# A minibinder against a PRD domain-containing protein

Our starting design is a helical minibinder of 63 residues that lays two helices and a loop against a mostly helical target, a PRD domain-containing protein from Bacillota. Every structure and outcome here is computed, and none has been measured.

Target sequence: MDQNIKIIYEITQIIQEIANVVKYHYKIVFDEDSVYYHRFITHLKYFAERIVSNNLHENNEDDLLNVIKVKYKNAYKCIEKLDEFIHKKYNYDLTDEEKLYLTIHVERVVSKSIKSDINPNN

Starting binder: MNFDKEHPQIKSMYDKALKKLGNPDKAVDIINEVMDDLDENLLDYSPENFDKAADYFIAEELQ

The predicted pose of the binder on its target:
């Protein structure tokens, strides 16, 4: 099997798994035609590539991340669940920088590309 | 396009907004306003685009 094809398949699977963590956390359906969804998927590709390559990164965004944790508390809770999932499945830990960036993008896609047609079922 | 390689621009923009506005919540709001503007105009998250939009929205907030 072509090694590039294996990498692309794994990246695609990781993107889908991350998107599913967000969908289940918020109980939502994404508007897949929106620019916000497409930007979100593009950024997920970046993180999937980092997971596959298992690169370590440092960051010193302590002040900004602390503000984001409070301001976007529910999105940050979603990212903590994601970090736990990725750790268990891929033996990869999100850096504070990655958590910051993901929290912002999750908050944006959820607030911008969610339809009010979220089915509350019942 | 590598949006994640452009992440340092978010921190730089936040620091600039915080310095001028003196309020962390408003500084984060600037980040979202900038990203809204770039997304809606289909512009890349380049340093130039972040800085230009950030200066605009910070100035608007100070009025």

On the binder's first helix, His7, Ile10 and Tyr14 rest against target Glu97, Tyr101 and Leu64, respectively. Its second helix runs from a nonpolar patch around target Val67 and Ile68 to target Arg39, Arg108 and Lys112, which it meets with aspartates. Each step mutates the current lead, the best binder so far, and is judged against it.

## The two contact helices

Can you tell whether p.Asp4Leu, in the first helix, improves or worsens binding? It is predicted to worsen it. Binder Asp4 has no stable contact here, while leucine reaches target Arg50 and His57. A greasy side chain may be a poor match for such polar neighbors.

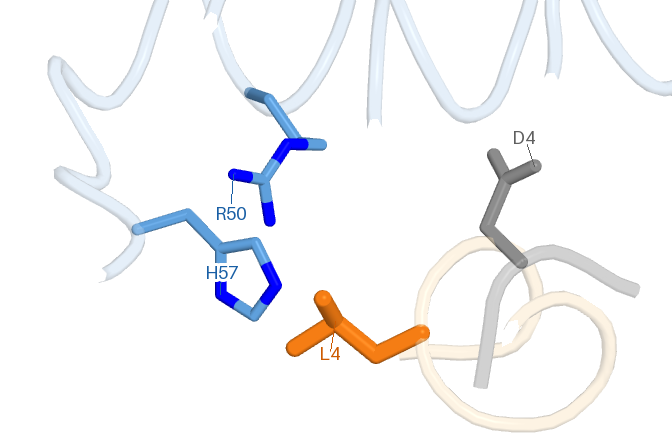
The p.Asp4Leu site beside target Arg50 and His57, with the old binder overlaid on the new pose, the old side chain gray, the new one orange and target residues blue. These views use one predicted model apiece and draw its polar contacts as dashes; the text counts only contacts that most of the models share.

Would you say that p.Met35Tyr in the second helix, together with p.Leu43Ile in the following loop, helps or hurts? The pair is predicted to help, and becomes the current lead. Binder Met35 lies against target Ile104 and Arg108, with a backbone hydrogen bond to the arginine. Tyrosine instead packs against target His105 and Arg108, plausible partners for a ring, while binder Ile10 picks up target Ile104. Binder position 43 keeps its backbone bond to target Arg39. We cannot divide the credit between the mutations.

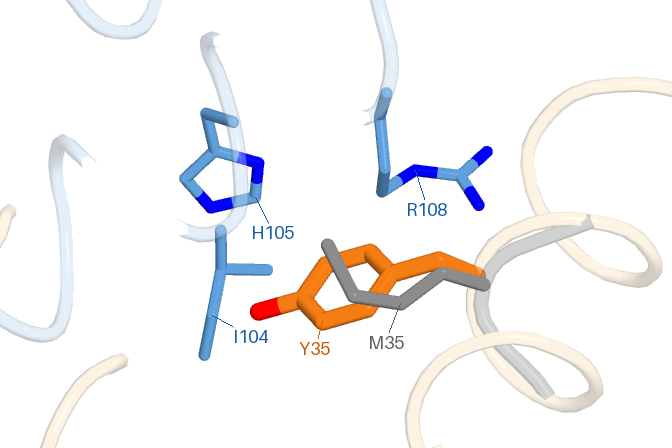
The p.Met35Tyr site with target Ile104, His105 and Arg108.

Would p.Asp4Pro make the binder hold on more firmly? No, the modelled hold is about the same. In the new lead, Asp4 forms a salt bridge with target Arg50, which proline only grazes. That bridge seems dispensable, and proline is often tolerated near the start of a helix.

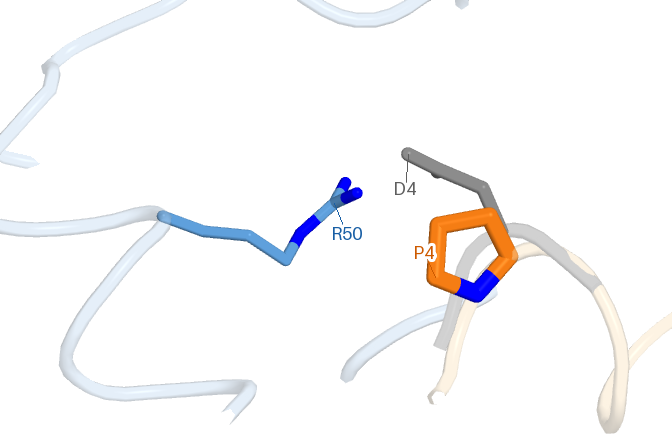
The p.Asp4Pro site with target Arg50.

Does p.Pro24Leu, early in the second helix, lose or gain affinity? Neither, by prediction, so proline stays. Both side chains rest on target Val67, and either apparently supplies enough nonpolar surface.

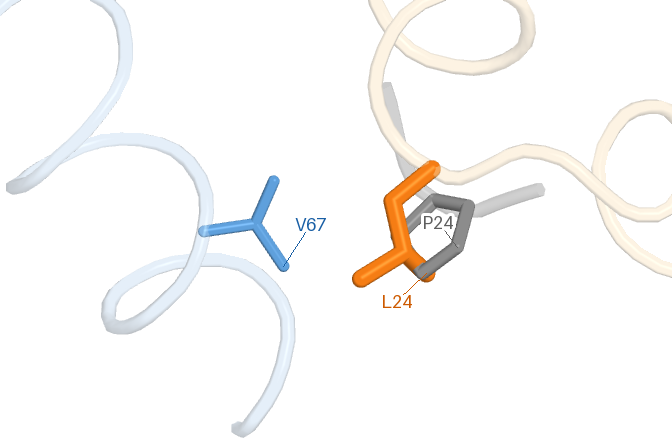
The p.Pro24Leu site with target Val67.

## The first helix and the amino terminus

Is binding enhanced by p.Glu6Tyr with p.Ile10Ala? No, predicted binding is greatly diminished. Binder Glu6 hydrogen-bonds to target His43, Tyr101 and His105, whereas tyrosine only packs against the first two. Binder Ala10 gives up target Ile104 and merely brushes target Leu64. New backbone bonds elsewhere do not compensate. Added bulk, lost hydrophobic packing or both could be responsible.

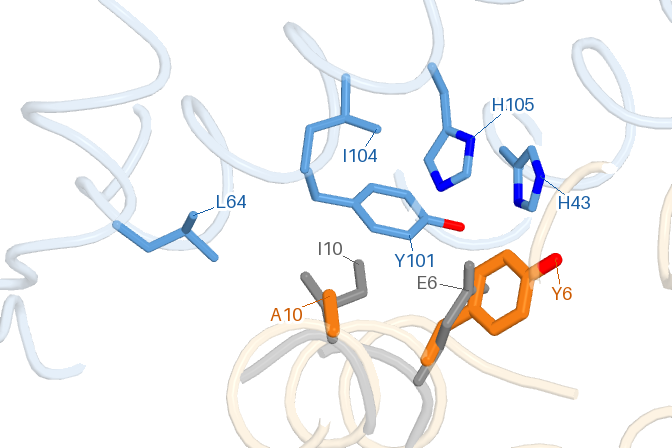
The p.Glu6Tyr and p.Ile10Ala sites with target His43, Leu64, Tyr101, Ile104 and His105.

Does p.Glu6Lys alone improve or worsen binding? In the model it worsens it. Lysine trades the glutamate's hydrogen bonds for packing against target Tyr46 and Tyr101, and binder Asn2 loses touch with that Tyr46. A long, positive side chain may fit poorly among these rings.

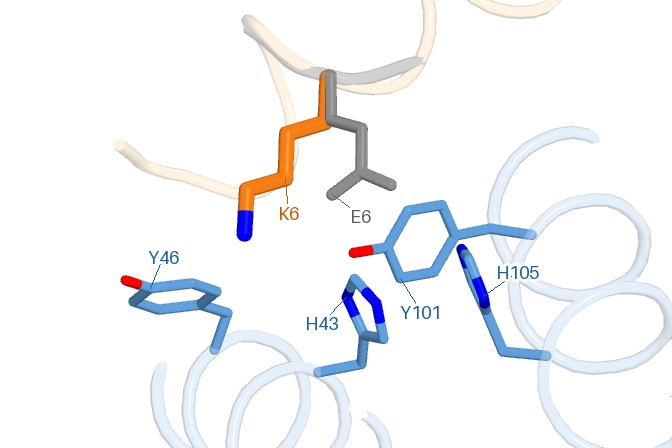
The p.Glu6Lys site with target His43, Tyr46, Tyr101 and His105.

And does p.Glu6Thr help or hurt? It is computed to help, and joins the current lead. Threonine also gives up the hydrogen bonds, keeping only the packing on target Tyr101. But binder Met1 and Phe3 now settle on target Tyr46 in place of Asn2, and binder Ile10 reaches target Tyr101. A compact side chain may let its neighbors seat better, outweighing the polar bonds.

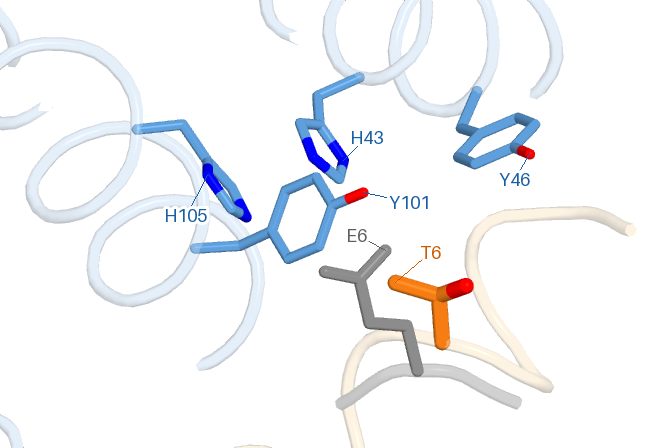
The p.Glu6Thr site with target His43, Tyr46, Tyr101 and His105.

With p.Met1Leu at the amino terminus, would the binder grip more firmly? No, its predicted grip is far weaker. Both residues lie against target Tyr46, so the contacts leave this large drop unexplained.

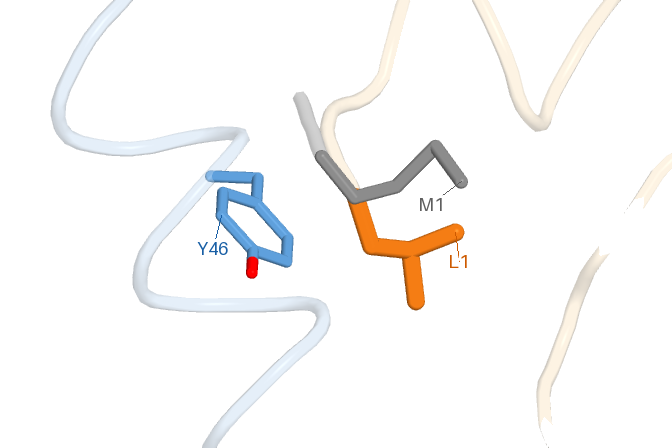
The p.Met1Leu site with target Tyr46.

Does p.Phe3Met gain or lose affinity? It loses predicted affinity. Binder Phe3 nestles among target Tyr46, Arg50, Glu97, Glu98 and Tyr101. Methionine finds no lasting partner, and binder Met1 also leaves target Tyr46. A broad, rigid ring probably anchors this end better than a flexible chain.

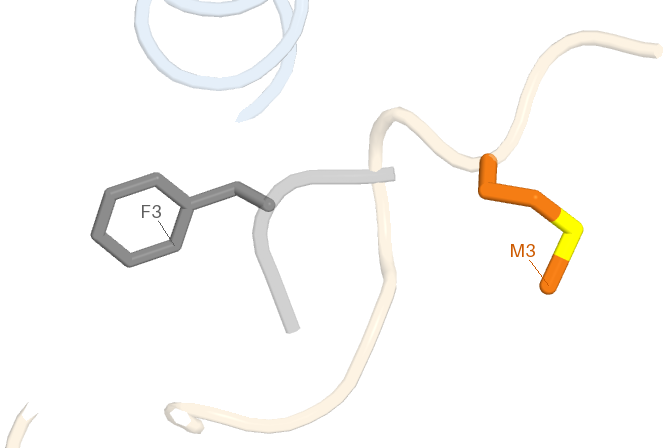
The p.Phe3Met site, with the old binder overlaid on the new pose and no target residue close enough to draw.

## The second helix and its loop

Is binding enhanced by p.Asn32Val with p.Ile43Leu? No, it is essentially unaltered in the prediction, and neither is kept. Binder Asn32 hydrogen-bonds to target Tyr72 and Arg108, while valine packs against both. Binder position 43 retains its backbone bond to target Arg39. The binder gains contacts at Asp25 and Tyr35 but loses some near its amino terminus. Packing may substitute for hydrogen bonding, though the paired change leaves that uncertain.

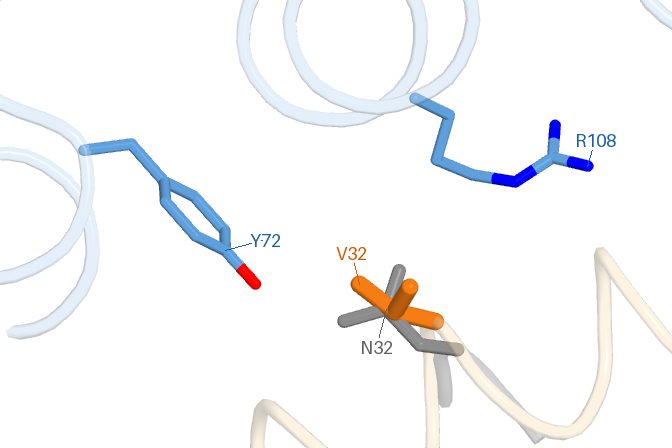
The p.Asn32Val site with target Tyr72 and Arg108.

## The face around target Tyr46 and Tyr101

Can you tell whether p.Met1Val with p.Asp4Glu improves binding? The pair looks neutral in the model, so the lead stands. Valine still meets target Tyr46, and glutamate preserves the salt bridge to target Arg50. Since valine passes here while leucine fares badly, binder position 1 follows no simple hydrophobic rule.

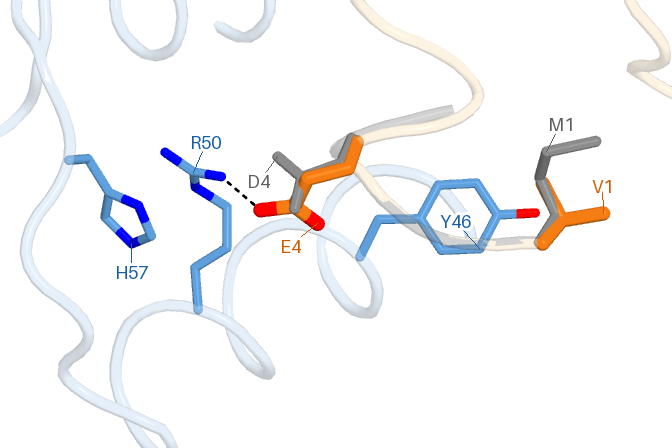
The p.Met1Val and p.Asp4Glu sites with target Tyr46, Arg50 and His57.

Does p.Phe3Leu hurt or help? It hurts predicted binding. Leucine keeps target Arg50 and Tyr101 but no longer reaches target Tyr46, Glu97 or Glu98. Taken with methionine, this suggests that the site needs the ring's breadth as well as hydrophobicity.

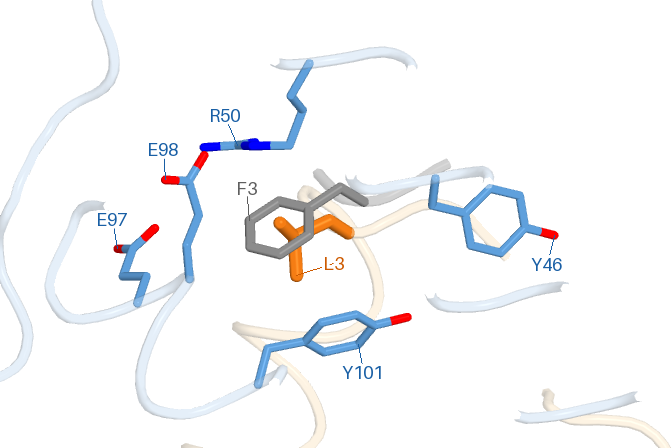
The p.Phe3Leu site with target Tyr46, Arg50, Glu97, Glu98 and Tyr101.

Would p.His7Tyr, in the first helix, give a firmer hold? Yes, the computed hold is firmer, and this becomes the current lead. Binder His7 packs against target Glu97 and Tyr101. Tyrosine keeps both, adds target Leu100 and hydrogen-bonds to Asp62 in a target loop. Its longer reach seems to suit a nonpolar surface with an acid at the far edge.

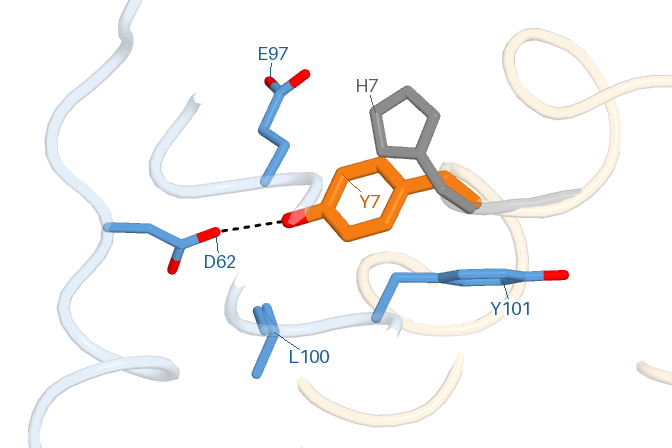
The p.His7Tyr site with target Asp62, Glu97, Leu100 and Tyr101.

Does combining p.Thr6Glu and p.Ile43Leu lose or gain affinity? It is expected to lose affinity. Glutamate restores the hydrogen bonds to target His43, Tyr101 and His105, but binder Met1 and Phe3 leave target Tyr46, and binder Tyr7 leaves target Tyr101. Binder position 43 bonds as before. The loss fits the earlier preference for threonine, although leucine may contribute.

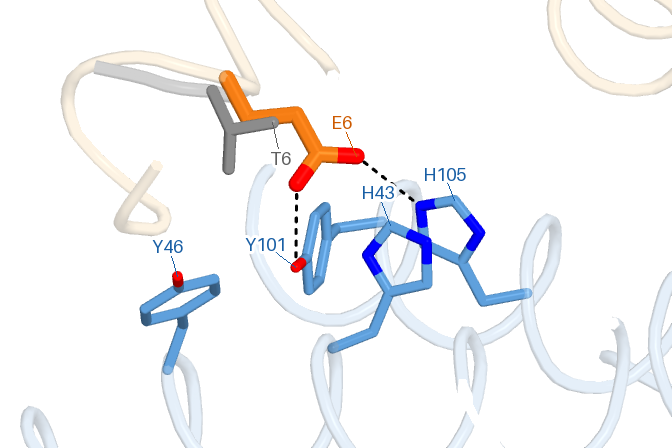
The p.Thr6Glu site with target His43, Tyr46, Tyr101 and His105.

## The loop and the third helix

Is binding enhanced by p.Tyr45Asn in the loop? No, modelled binding is diminished. Binder Tyr45 lies against target Arg39 and His43 and hydrogen-bonds to the histidine. Asparagine hardly reaches either, so polarity without length appears insufficient.

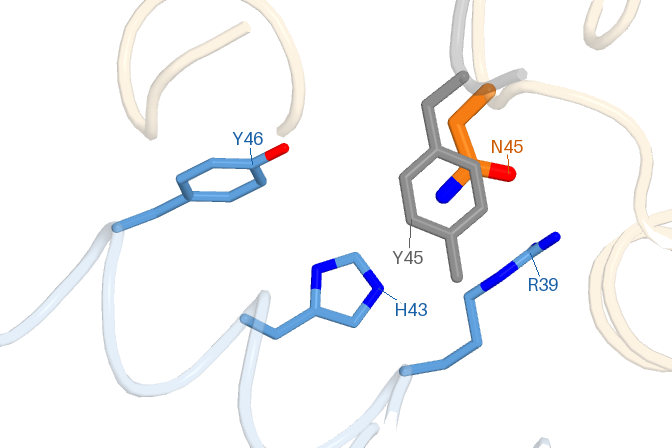
The p.Tyr45Asn site with target Arg39, His43 and Tyr46.

Does p.Asp51Ser, in the third helix, improve or worsen things? Neither: it is predicted to be neutral and is not kept. Neither residue makes a persistent contact with the target, which probably explains the indifference.

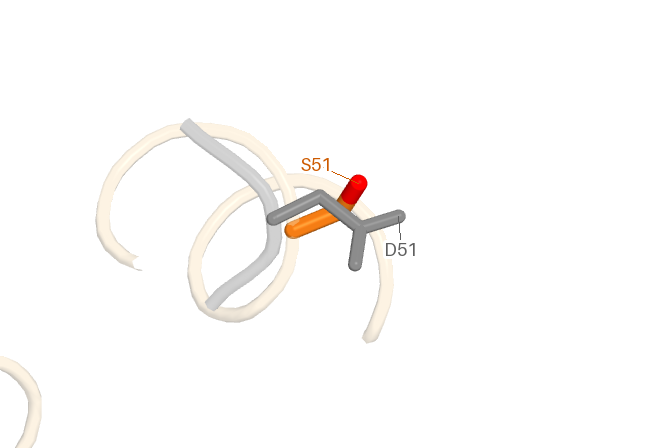
The p.Asp51Ser site, with no target residue close enough to draw.

## Along the contact helices

Would you say p.Asn32Ala helps or hurts? It is predicted to hurt. Alanine loses the hydrogen bonds to target Tyr72 and Arg108 and only skims both residues, while the binder's amino-terminal contacts with target Tyr46 fall away. Recalling valine, we can infer that this site wants either hydrogen bonds or enough bulk to pack.

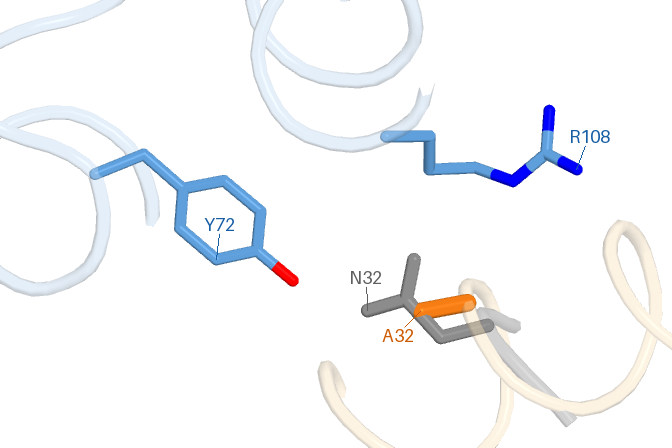
The p.Asn32Ala site with target Tyr72 and Arg108.

Would the binder hold more firmly with p.Tyr14Ile, in the first helix? No, far less firmly, according to the model. Both residues touch target Leu64, but binder Phe3 loses target Glu97 and binder Ile10 loses target Ile104. The ring may help position the whole helix, though the local contact does not explain so large a loss.

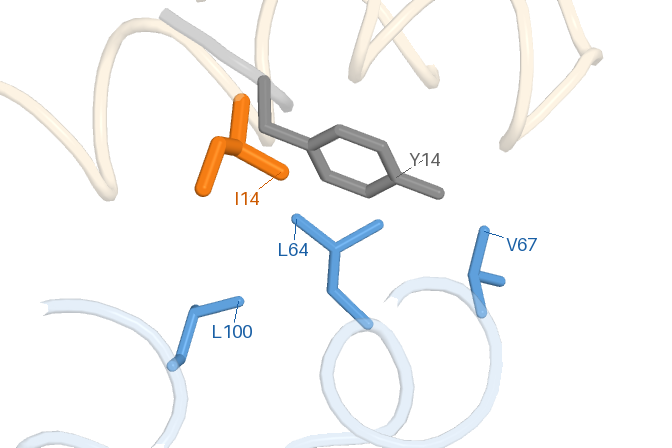
The p.Tyr14Ile site with target Leu64, Val67 and Leu100.

Does p.Thr6Ile lose or gain affinity? The prediction shows neither, so threonine stays. Both pack against target Tyr46 and Tyr101, suggesting that their shared beta-branched shape matters more than threonine's hydroxyl.

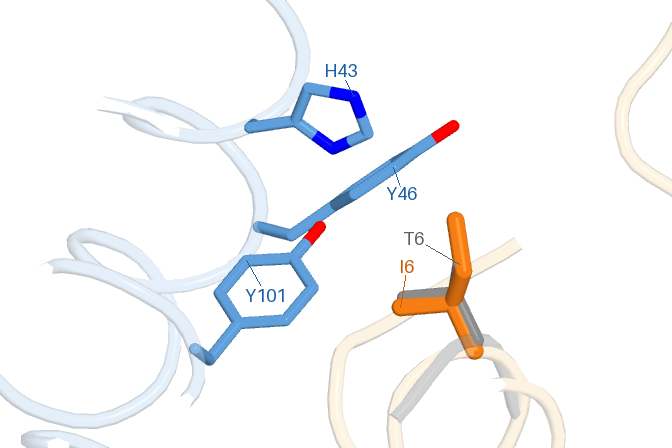
The p.Thr6Ile site with target His43, Tyr46 and Tyr101.

## What the target asks of a binder

The best design carries p.Glu6Thr, p.His7Tyr, p.Met35Tyr and p.Leu43Ile. Its predicted binding is far better than the starting design's, and its interface is modelled with confidence.

Final binder: MNFDKTYPQIKSMYDKALKKLGNPDKAVDIINEVYDDLDENLIDYSPENFDKAADYFIAEELQ

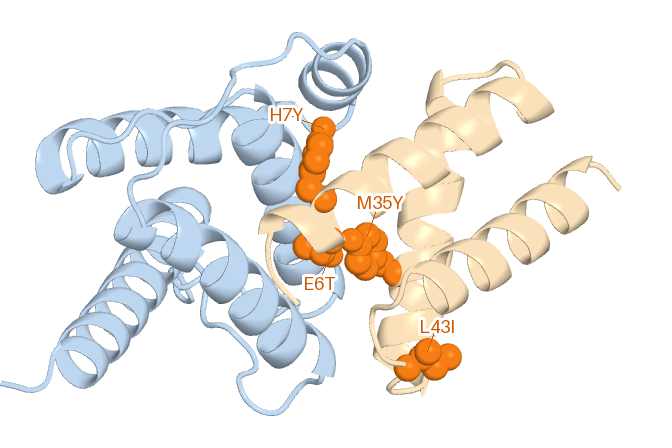
The final complex, with the target pale blue, the binder pale orange and side chains that differ from the start as orange spheres.

On the binder's first helix, the predictions favor Phe3 among the target's tyrosines, a beta-branched residue at position 6, Tyr7 reaching target Asp62, and Tyr14 over target Leu64. Binder Met1 and Ile10 are best retained, although the first is poorly explained and the second is never changed alone.

Farther along, they favor a binder residue at position 32 that bonds or packs with target Tyr72 and Arg108, the pairing of Tyr35 with Ile43, and Tyr45 against target Arg39 and His43. Binder Asp25, Asp29, Asp36, Asp39 and Glu40 form salt bridges across target Lys71, Arg39, Arg108 and Lys112, but no step tests them. Binder positions 24 and 51 tolerate the changes tried.

The predictions disfavor leucine at binder positions 1 and 4, long charged residues at 6, alanine at 32, and replacing the rings at 3, 14 or 45 with the nonaromatic residues tried.